Ranked variants of a minibinder against a bacterial MarR family regulator

The target is a bacterial DNA-binding transcriptional regulator of the MarR family.

Target sequence: MRIYAKYPMYNMDDNEQVERETPTTVSDNVLISLRRIIQAIDLHSRQLVRQHGITTPQLIILKQIHDNQPITVSKVAKQISLKQATVTDILNRLEKKGLVQREKDTGDRRQVLVKETDAGKRLLDAAPSPLQETFLNKFENLEEWQKHMILSSLQLLGTLMTDDAVVTAAPILSTGILTETIENGSLGGKF

Starting minibinder, 84 residues: MTKEEADRFRRALLPAANAIIAEIRQIGDPKLQRRLIGFVSAVVVFFYQLLISSGKLDPEDPELRRETSRFVLELDRAYEAEAQ

Modelled complex:
């Protein structure tokens, strides 16, 4: 009489609930953390567009102009480490939105000065800070050992994400923008 | 972190981003393709700007400027389309 009734209280679901294990390995938590970082970048960018009508690069350039205006396009490009053509392209979109305006330099008519409009200033007052600025402010208040721990972790993670074959091929896989370096490098022979 | 270590991280990030974008370009939906390229580009720009702002990468490096400008344009184009 010891082994006889078993069916009622157990249905098959108990075994399946054991199958729904908790995959909380260290690697799982790393992936979760990476996803959260990546999602924070995307969410900030999308909310900025939905709520204020500009992209993150547009906000960064507009803020640079606000802080340094009147300023030339070439100086904006130098300060944010972008090609002048790239800044010009983004400035064209900001100007179409009525957030900046260009004018000729009264001292040098070949130079173009940029300044914000009233609408640009109002947008900056209402918009959140760029995510990079907010993060950097908090990061710079960390202790040095914390800064180094974060950076070393990211460096190691980047190393894990490449192998010798991928690293060797990657300079070739970019768009035609990298062709100048390859042309000057003269691979010579078979390499 | 040294500047050499930061440059090594950048050199690992770029090929990974390029490989992911190459896979994305095989997607037959141009709107989804642009959205995903913008997503990857936003991540690259975030880390490049972080390392530049912390003094670990040289903003006057012509290769870095080309890489950053490429991803900034992709990011701007993709998220601008979201405003539509």
């Amino acid at each position: 009489m010891r082994i006889y009734a078993k069916y009622p209280m157990y249905n098959m679901d108990d075994n399946e609930q054991v199958e729904r294990e908790t995959p909380t390995t260290v690697s799982d938590n790393v992936l979760i953390s990476l996803r959260r970082i990546i999602q924070a970048i995307d969410l900030h960018s999308r909310q900025l567009v939905r709520q204020h009508g500009i992209t993150t690069p547009q906000l960064i350039i507009l803020k640079q102009i606000h802080d340094n205006q009147p300023i030339t396009v070439s100086k904006v490009a130098k300060q944010i480490s972008l090609k002048q053509a790239t800044v010009t392209d983004i400035l064209n979109r900001l100007e179409k939105k009525g957030l900046v305006q260009r004018e000729k330099d009264t001292g040098d008519r070949r130079q173009v000065l940029v300044k914000e409009t009233d609408a640009g200033k109002r947008l900056l007052d209402a918009a959140p800070s760029p995510l990079q600025e907010t993060f950097l402010n908090k990061f710079e208040n960390l202790e040095e050992w914390q800064k180094h721990m974060i950076l070393s972790s990211l460096q190691l993670l980047g190393t894990l994400m490449t192998d010798d074959a991928v690293v060797t091929a990657a300079p070739i896989l970019s768009t035609g923008i990298l062709t100048e370096t390859i042309e000057n490098g003269s691979l010579g022979g078979k390499f | 972190m040294t500047k050499e270590e930061a440059d090594r991280f950048r050199r690992a990030l770029l090929p990974a981003a390029n490989a992911i974008i190459a896979e994305i370009r095989q997607i037959g939906d141009p709107k989804l393709q642009r959205r995903l390229i913008g997503f990857v580009s936003a991540v690259v720009v975030f880390f490049y700007q972080l390392l530049i702002s912390s003094g670990k990468l040289d903003p006057e490096d012509p290769e870095l400027r080309r890489e950053t400008s490429r991803f900034v344009l992709e990011l701007d184009r993709a998220y601008e389309a979201e405003a539509q």

Every structure and binding outcome here is computed rather than measured.

The first round takes the starting design as its template and introduces p.Phe46Lys/p.Glu80Gly. Phe46, on binder helix 2, sits against the target's Ile41, Leu131, Gln132 and Phe135. Glu80, on helix 3, hydrogen bonds to target Gln58, touches Arg93 and pairs with Lys97. For this variant, predicted binding deteriorates sharply. The binder shifts, Lys46 keeps only Leu131 and Phe135, and Gly80 merely grazes target Thr55. Putting a charge in a greasy patch and removing a salt bridge could both be costly, and this round cannot separate them.

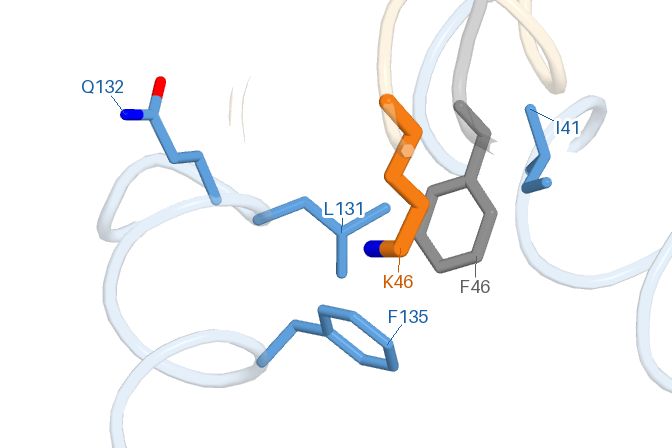
The p.Phe46Lys site, with the old side chain in gray, the new one in orange, and target Ile41, Leu131, Gln132 and Phe135 in blue. Throughout, dashed lines are the polar contacts of just the one model drawn; the description keeps to bonds found in a majority of the models.

Round 2 tries p.Phe39Tyr/p.Glu82Asn. Phe39 on helix 2 lies against target Ile38 and Asp42, while Glu82, near the end of helix 3, forms a salt bridge with target Arg46. With both mutations in place, modelled binding is about the same as for the template, which is retained. Tyr39 touches only Asp42, Asn82 has no stable partner, and binder Arg35 loses its salt bridge to Asp42. The lost interactions seem to contribute little on balance.

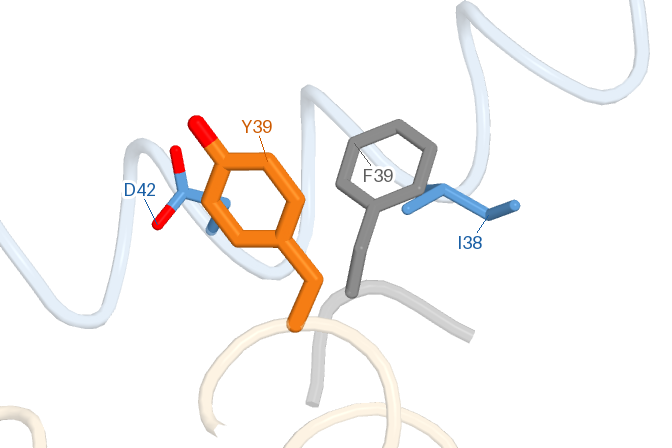
The p.Phe39Tyr mutation beside target Ile38 and Asp42.

Next comes p.Ser69Trp on helix 3. The serine hydrogen bonds to the backbone of target Lys83 and nestles against that residue and Thr86. The predicted outlook for binding is strongly negative. The variant cannot be placed on the target with confidence, so its contacts are unknown. Most likely an indole is too large for a spot where the helix runs so close to the target's backbone.

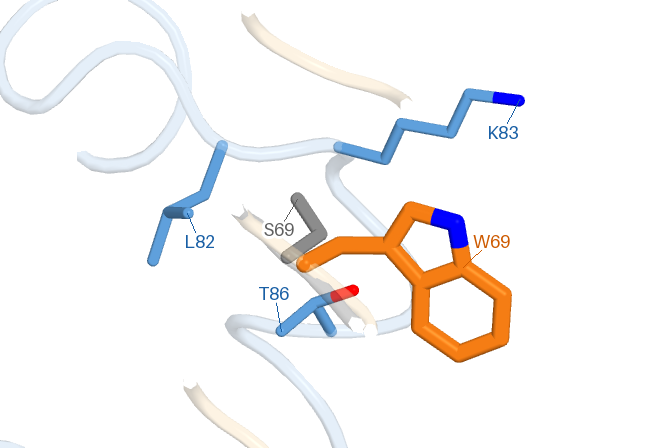
The p.Ser69Trp mutation with target Leu82, Lys83 and Thr86.

In round 4, p.Ala83Tyr replaces an alanine at the tip of helix 3 that only brushes target Val49. In this variant, the computed interaction is preserved. The tyrosine rests on target Val49 and Gly53, and binder Gln49 gains a hydrogen bond to the backbone of target Ile80. Extra contact at this edge apparently buys little, and the mutation is not kept.

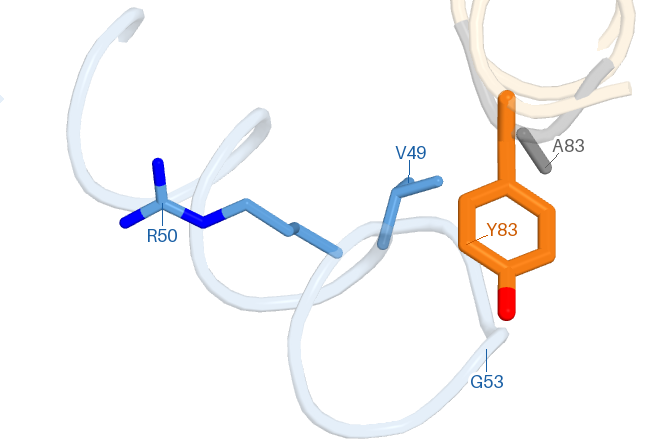
The p.Ala83Tyr mutation near target Val49, Arg50 and Gly53.

Round 5 moves to helix 1 with p.Phe9Tyr, where the phenylalanine leans on target Leu154 and Gln155. One would expect this variant to bind about as tightly as the template. The binder settles in a shifted position, leaving Tyr9 without a lasting contact, which suggests that this part of the interface is dispensable. The template stays the same.

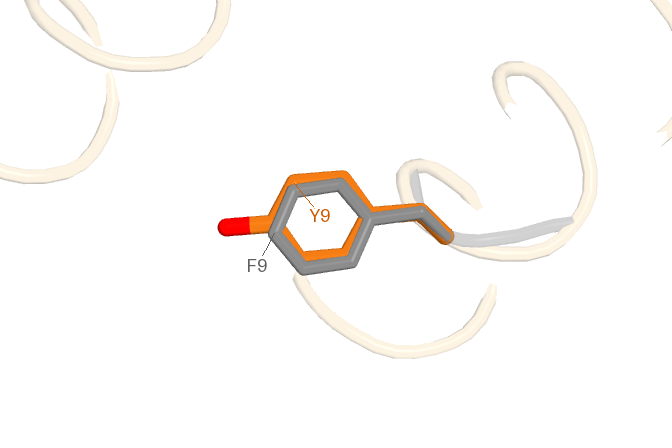
The p.Phe9Tyr site, with the old binder laid onto the new pose and no target residue close enough to draw.

Round 6 tests p.Asp76Arg. This helix 3 aspartate hydrogen bonds to target Thr55 and Gln58 and forms a salt bridge with Arg93. As a result of the mutation, predicted affinity falls steeply, and no reliable binding mode emerges. The likely explanation is that arginine cannot accept hydrogen bonds as the carboxylate does, and brings a long, positive side chain up against the target's own arginine.

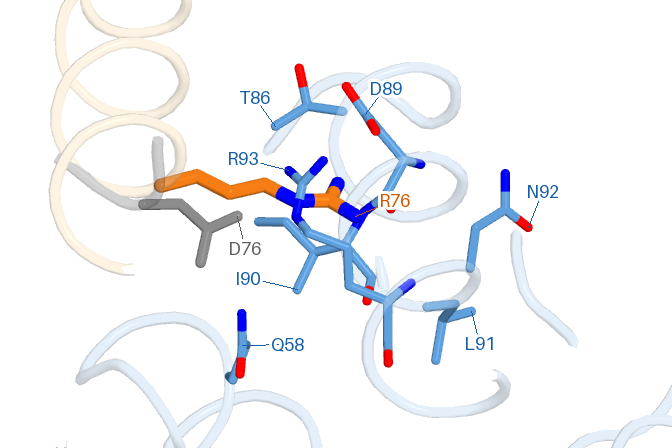
The p.Asp76Arg variant laid onto the earlier pose, among target residues including Gln58, Asp89, Ile90 and Arg93.

In round 7, p.Arg66Gln changes a residue early in helix 3 that lies alongside target Lys83. For this variant, binding is predicted to persist essentially unchanged. Gln66 now hydrogen bonds to the lysine. That looks more comfortable than adjacent positive charges, but the bond may gain little in competition with water, and the template keeps its arginine.

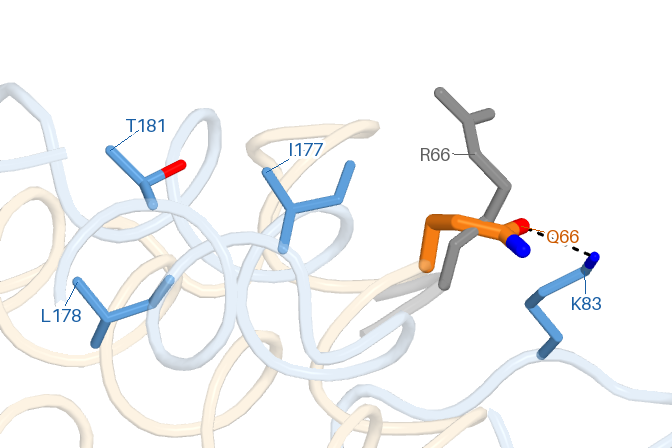
The p.Arg66Gln mutation with target Lys83, Ile177, Leu178 and Thr181.

Round 8 introduces p.Leu73Tyr, in the middle of helix 3, where the leucine touches target Thr86 and Asp89. With tyrosine in place, computed binding is on a par with the template's. Tyr73 makes no consistent contact, so the leucine's packing against these polar residues is probably worth little. The mutation is not carried forward.

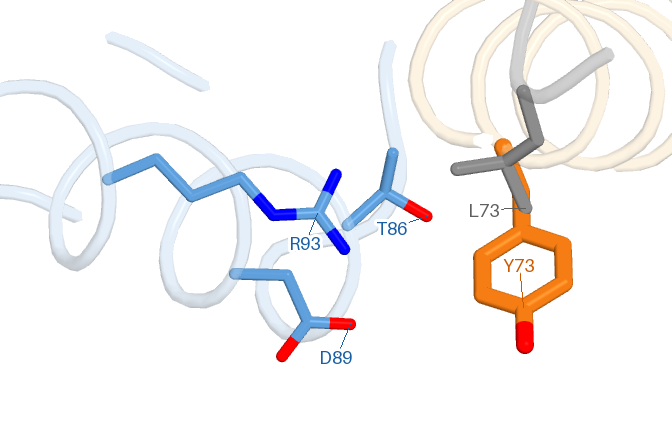
The p.Leu73Tyr mutation near target Thr86, Asp89 and Arg93.

Round 9 combines p.Leu50Val/p.Ser69Phe. Leu50 on helix 2 covers target Phe135 and Leu136, and Ser69 holds the backbone of target Lys83. The predicted outlook is much poorer than for the template, and the model finds no trustworthy arrangement of the complex. A ring at position 69 could account for this, as tryptophan alone has a similar effect, though the shorter valine may also lose hydrophobic contact.

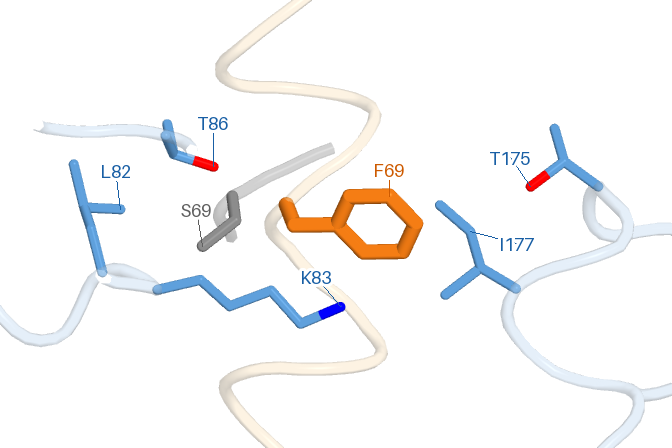
The p.Ser69Phe site, with the variant laid onto the earlier pose beside target Leu82, Lys83, Thr86, Thr175 and Ile177.

Round 10 brings p.Ser69Val/p.Tyr79Gln. Besides the serine next to target Lys83, this replaces a helix 3 tyrosine that hydrogen bonds to target Asp42 and lies across Ser45, Arg46 and Thr55. In this variant, the modelled interaction is weakened. Val69 still fits against Lys83 and Thr86 but lacks the backbone hydrogen bond. Gln79 touches target Val49 and Thr55 and bonds to the backbone of Thr56. Loss of the serine hydroxyl is a plausible cause, although neither mutation is tested alone.

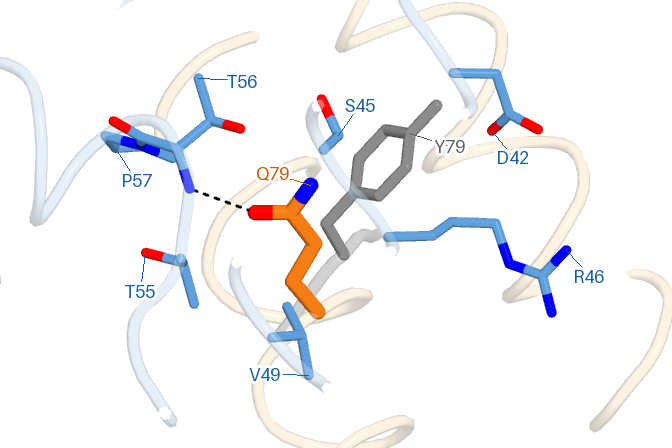
The p.Tyr79Gln mutation among target Asp42, Ser45, Arg46, Val49, Thr55, Thr56 and Pro57.

In round 11 the pair is p.Gln49Thr/p.Ser69Val, changing the same serine and a helix 2 glutamine that rests on target Gln132. One would expect this variant to bind far more weakly than the template. Its position on the target is too uncertain for contacts to be read. Since Val69 allows a defined complex in round 10, shortening binder Gln49 may add to the damage, but the two variants also differ at position 79.

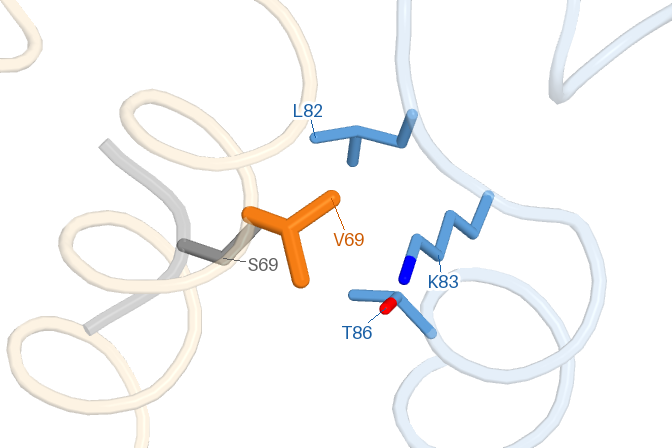
The p.Ser69Val mutation with target Leu82, Lys83 and Thr86.

Round 12 tries p.Phe46Tyr, adding a hydroxyl to the ring that sits among target Ile41, Leu131, Gln132 and Phe135. As a result, predicted affinity decreases. Tyr46 loses Phe135 while keeping the other neighbors, and the salt bridge from binder Arg35 to target Asp42 disappears. That bridge is also lost in round 2 without evident cost, so the likelier problem is a polar group in a largely hydrophobic site, in keeping with the lysine of round 1.

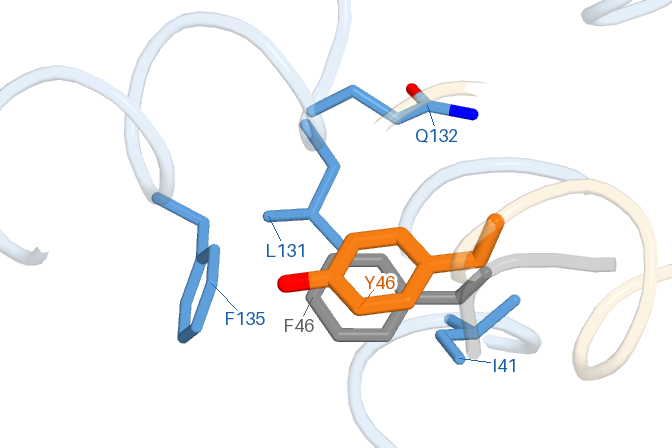
The p.Phe46Tyr mutation against target Ile41, Leu131, Gln132 and Phe135.

Round 13 applies p.Glu5His/p.Ser54His. Glu5 on helix 1 just reaches target Gln155, and Ser54 on helix 2 has only glancing contact with target Glu140. For this variant, predicted binding remains much as it is. His5 packs against Gln155, while His54 meets target Leu136 and Phe139 and hydrogen bonds to Glu140. The contacts do not explain why nothing is gained, and the starting design remains the template.

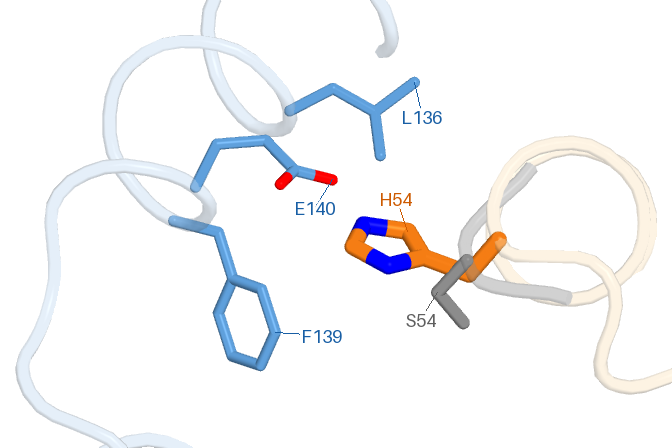
The p.Ser54His mutation beside target Leu136, Phe139 and Glu140.

Round 14 introduces p.Ser53Arg/p.Tyr79Glu. Ser53 on helix 2 skims target Leu136, and Tyr79 contacts target Asp42, Ser45, Arg46 and Thr55. With these mutations in place, predicted binding is stronger, and the variant becomes the template. Arg53 hydrogen bonds to target Gln64 and forms a salt bridge with Glu133. Glu79 touches target Val49 and Thr55 and hydrogen bonds to Ser45 and to both the side chain and backbone of Thr56. Elsewhere, binder Ile20, Gln49 and Pro59 pick up target Leu173, Ile80 and Ser81, respectively. Thr56 begins a target helix, where a free backbone amide and the helix dipole should suit a carboxylate. Either that fit or the arginine's longer reach could explain the gain, so the credit belongs to the pair.

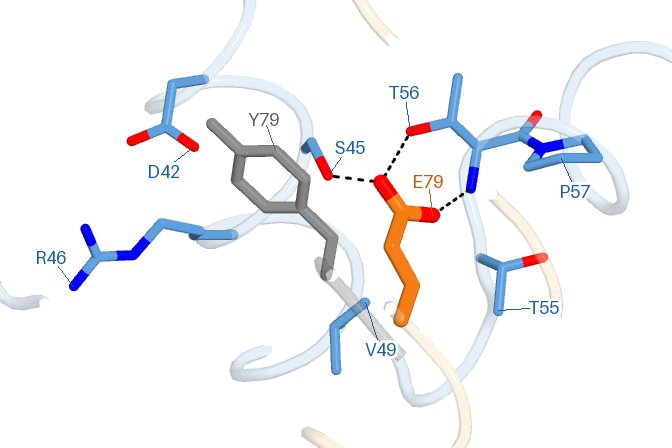
The p.Tyr79Glu mutation among target Asp42, Ser45, Arg46, Val49, Thr55, Thr56 and Pro57.

Round 15 adds p.Phe39Arg to this template, in which Phe39 touches target Ile38, Asp42, Leu178 and Ile182. The predicted outlook for binding is positive, and the mutation is kept. Arg39 trades the ring's packing for a salt bridge with Asp42, while binder Ile20 and Leu36 lose touch with target Leu173 and Ile182, respectively. Pairing with the aspartate seems to be worth more than that packing, which fits the tolerance of Tyr39 despite its loss of Ile38.

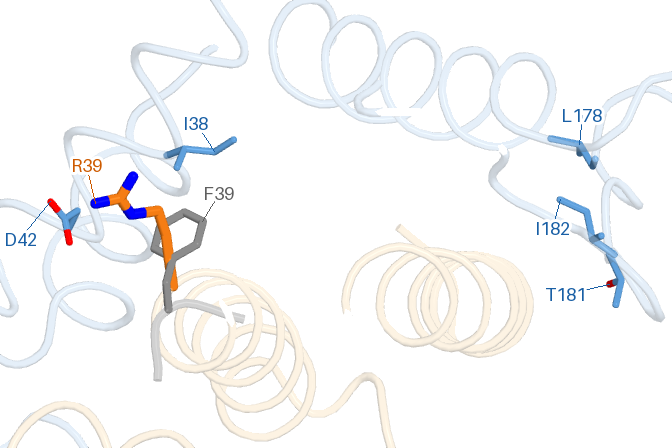
The p.Phe39Arg mutation with target Ile38, Asp42, Leu178, Thr181 and Ile182.

The best design overall carries p.Phe39Arg/p.Ser53Arg/p.Tyr79Glu. It is predicted to bind far better than the starting design, and its interface is modelled with confidence.

Final sequence: MTKEEADRFRRALLPAANAIIAEIRQIGDPKLQRRLIGRVSAVVVFFYQLLIRSGKLDPEDPELRRETSRFVLELDRAEEAEAQ

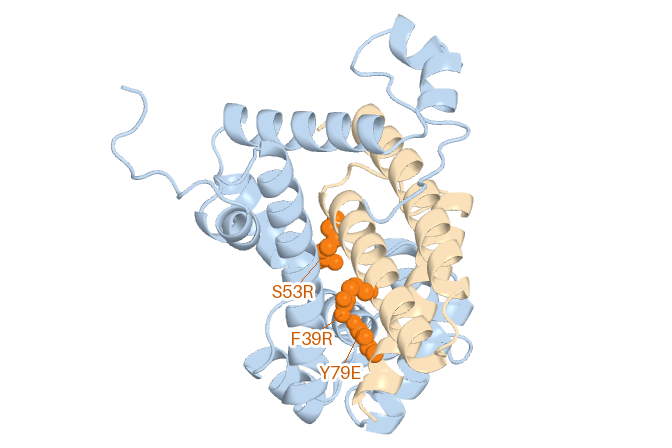
The whole final complex, with the target in pale blue, the binder in pale orange, and the side chains that differ from the start as orange spheres.

For this target, the predictions favor a binder with a hydrophobic anchor on helix 2 and a closely fitted polar face on helix 3. Position 46 does best as phenylalanine, against target Ile41, Leu131 and Phe135, with binder Leu50 and Gln49 alongside, although those two are changed only together with Ser69. Around that anchor, the preferred design has arginine at 39 facing target Asp42 and at 53 facing target Glu133. On helix 3 it has a small hydrogen bonding serine at 69 for the backbone of target Lys83, and carboxylates at 76, 79 and 80 for target Ser45, Thr55, Thr56, Gln58, Arg93 and Lys97. The support for positions 53, 79 and 80 comes only from paired mutations.

The predictions argue against bulky rings at binder position 69, a positive charge at 76 and polar groups at 46. The changes tried at 5, 9, 54, 66, 73, 82 and 83 make little predicted difference, even where they add contacts.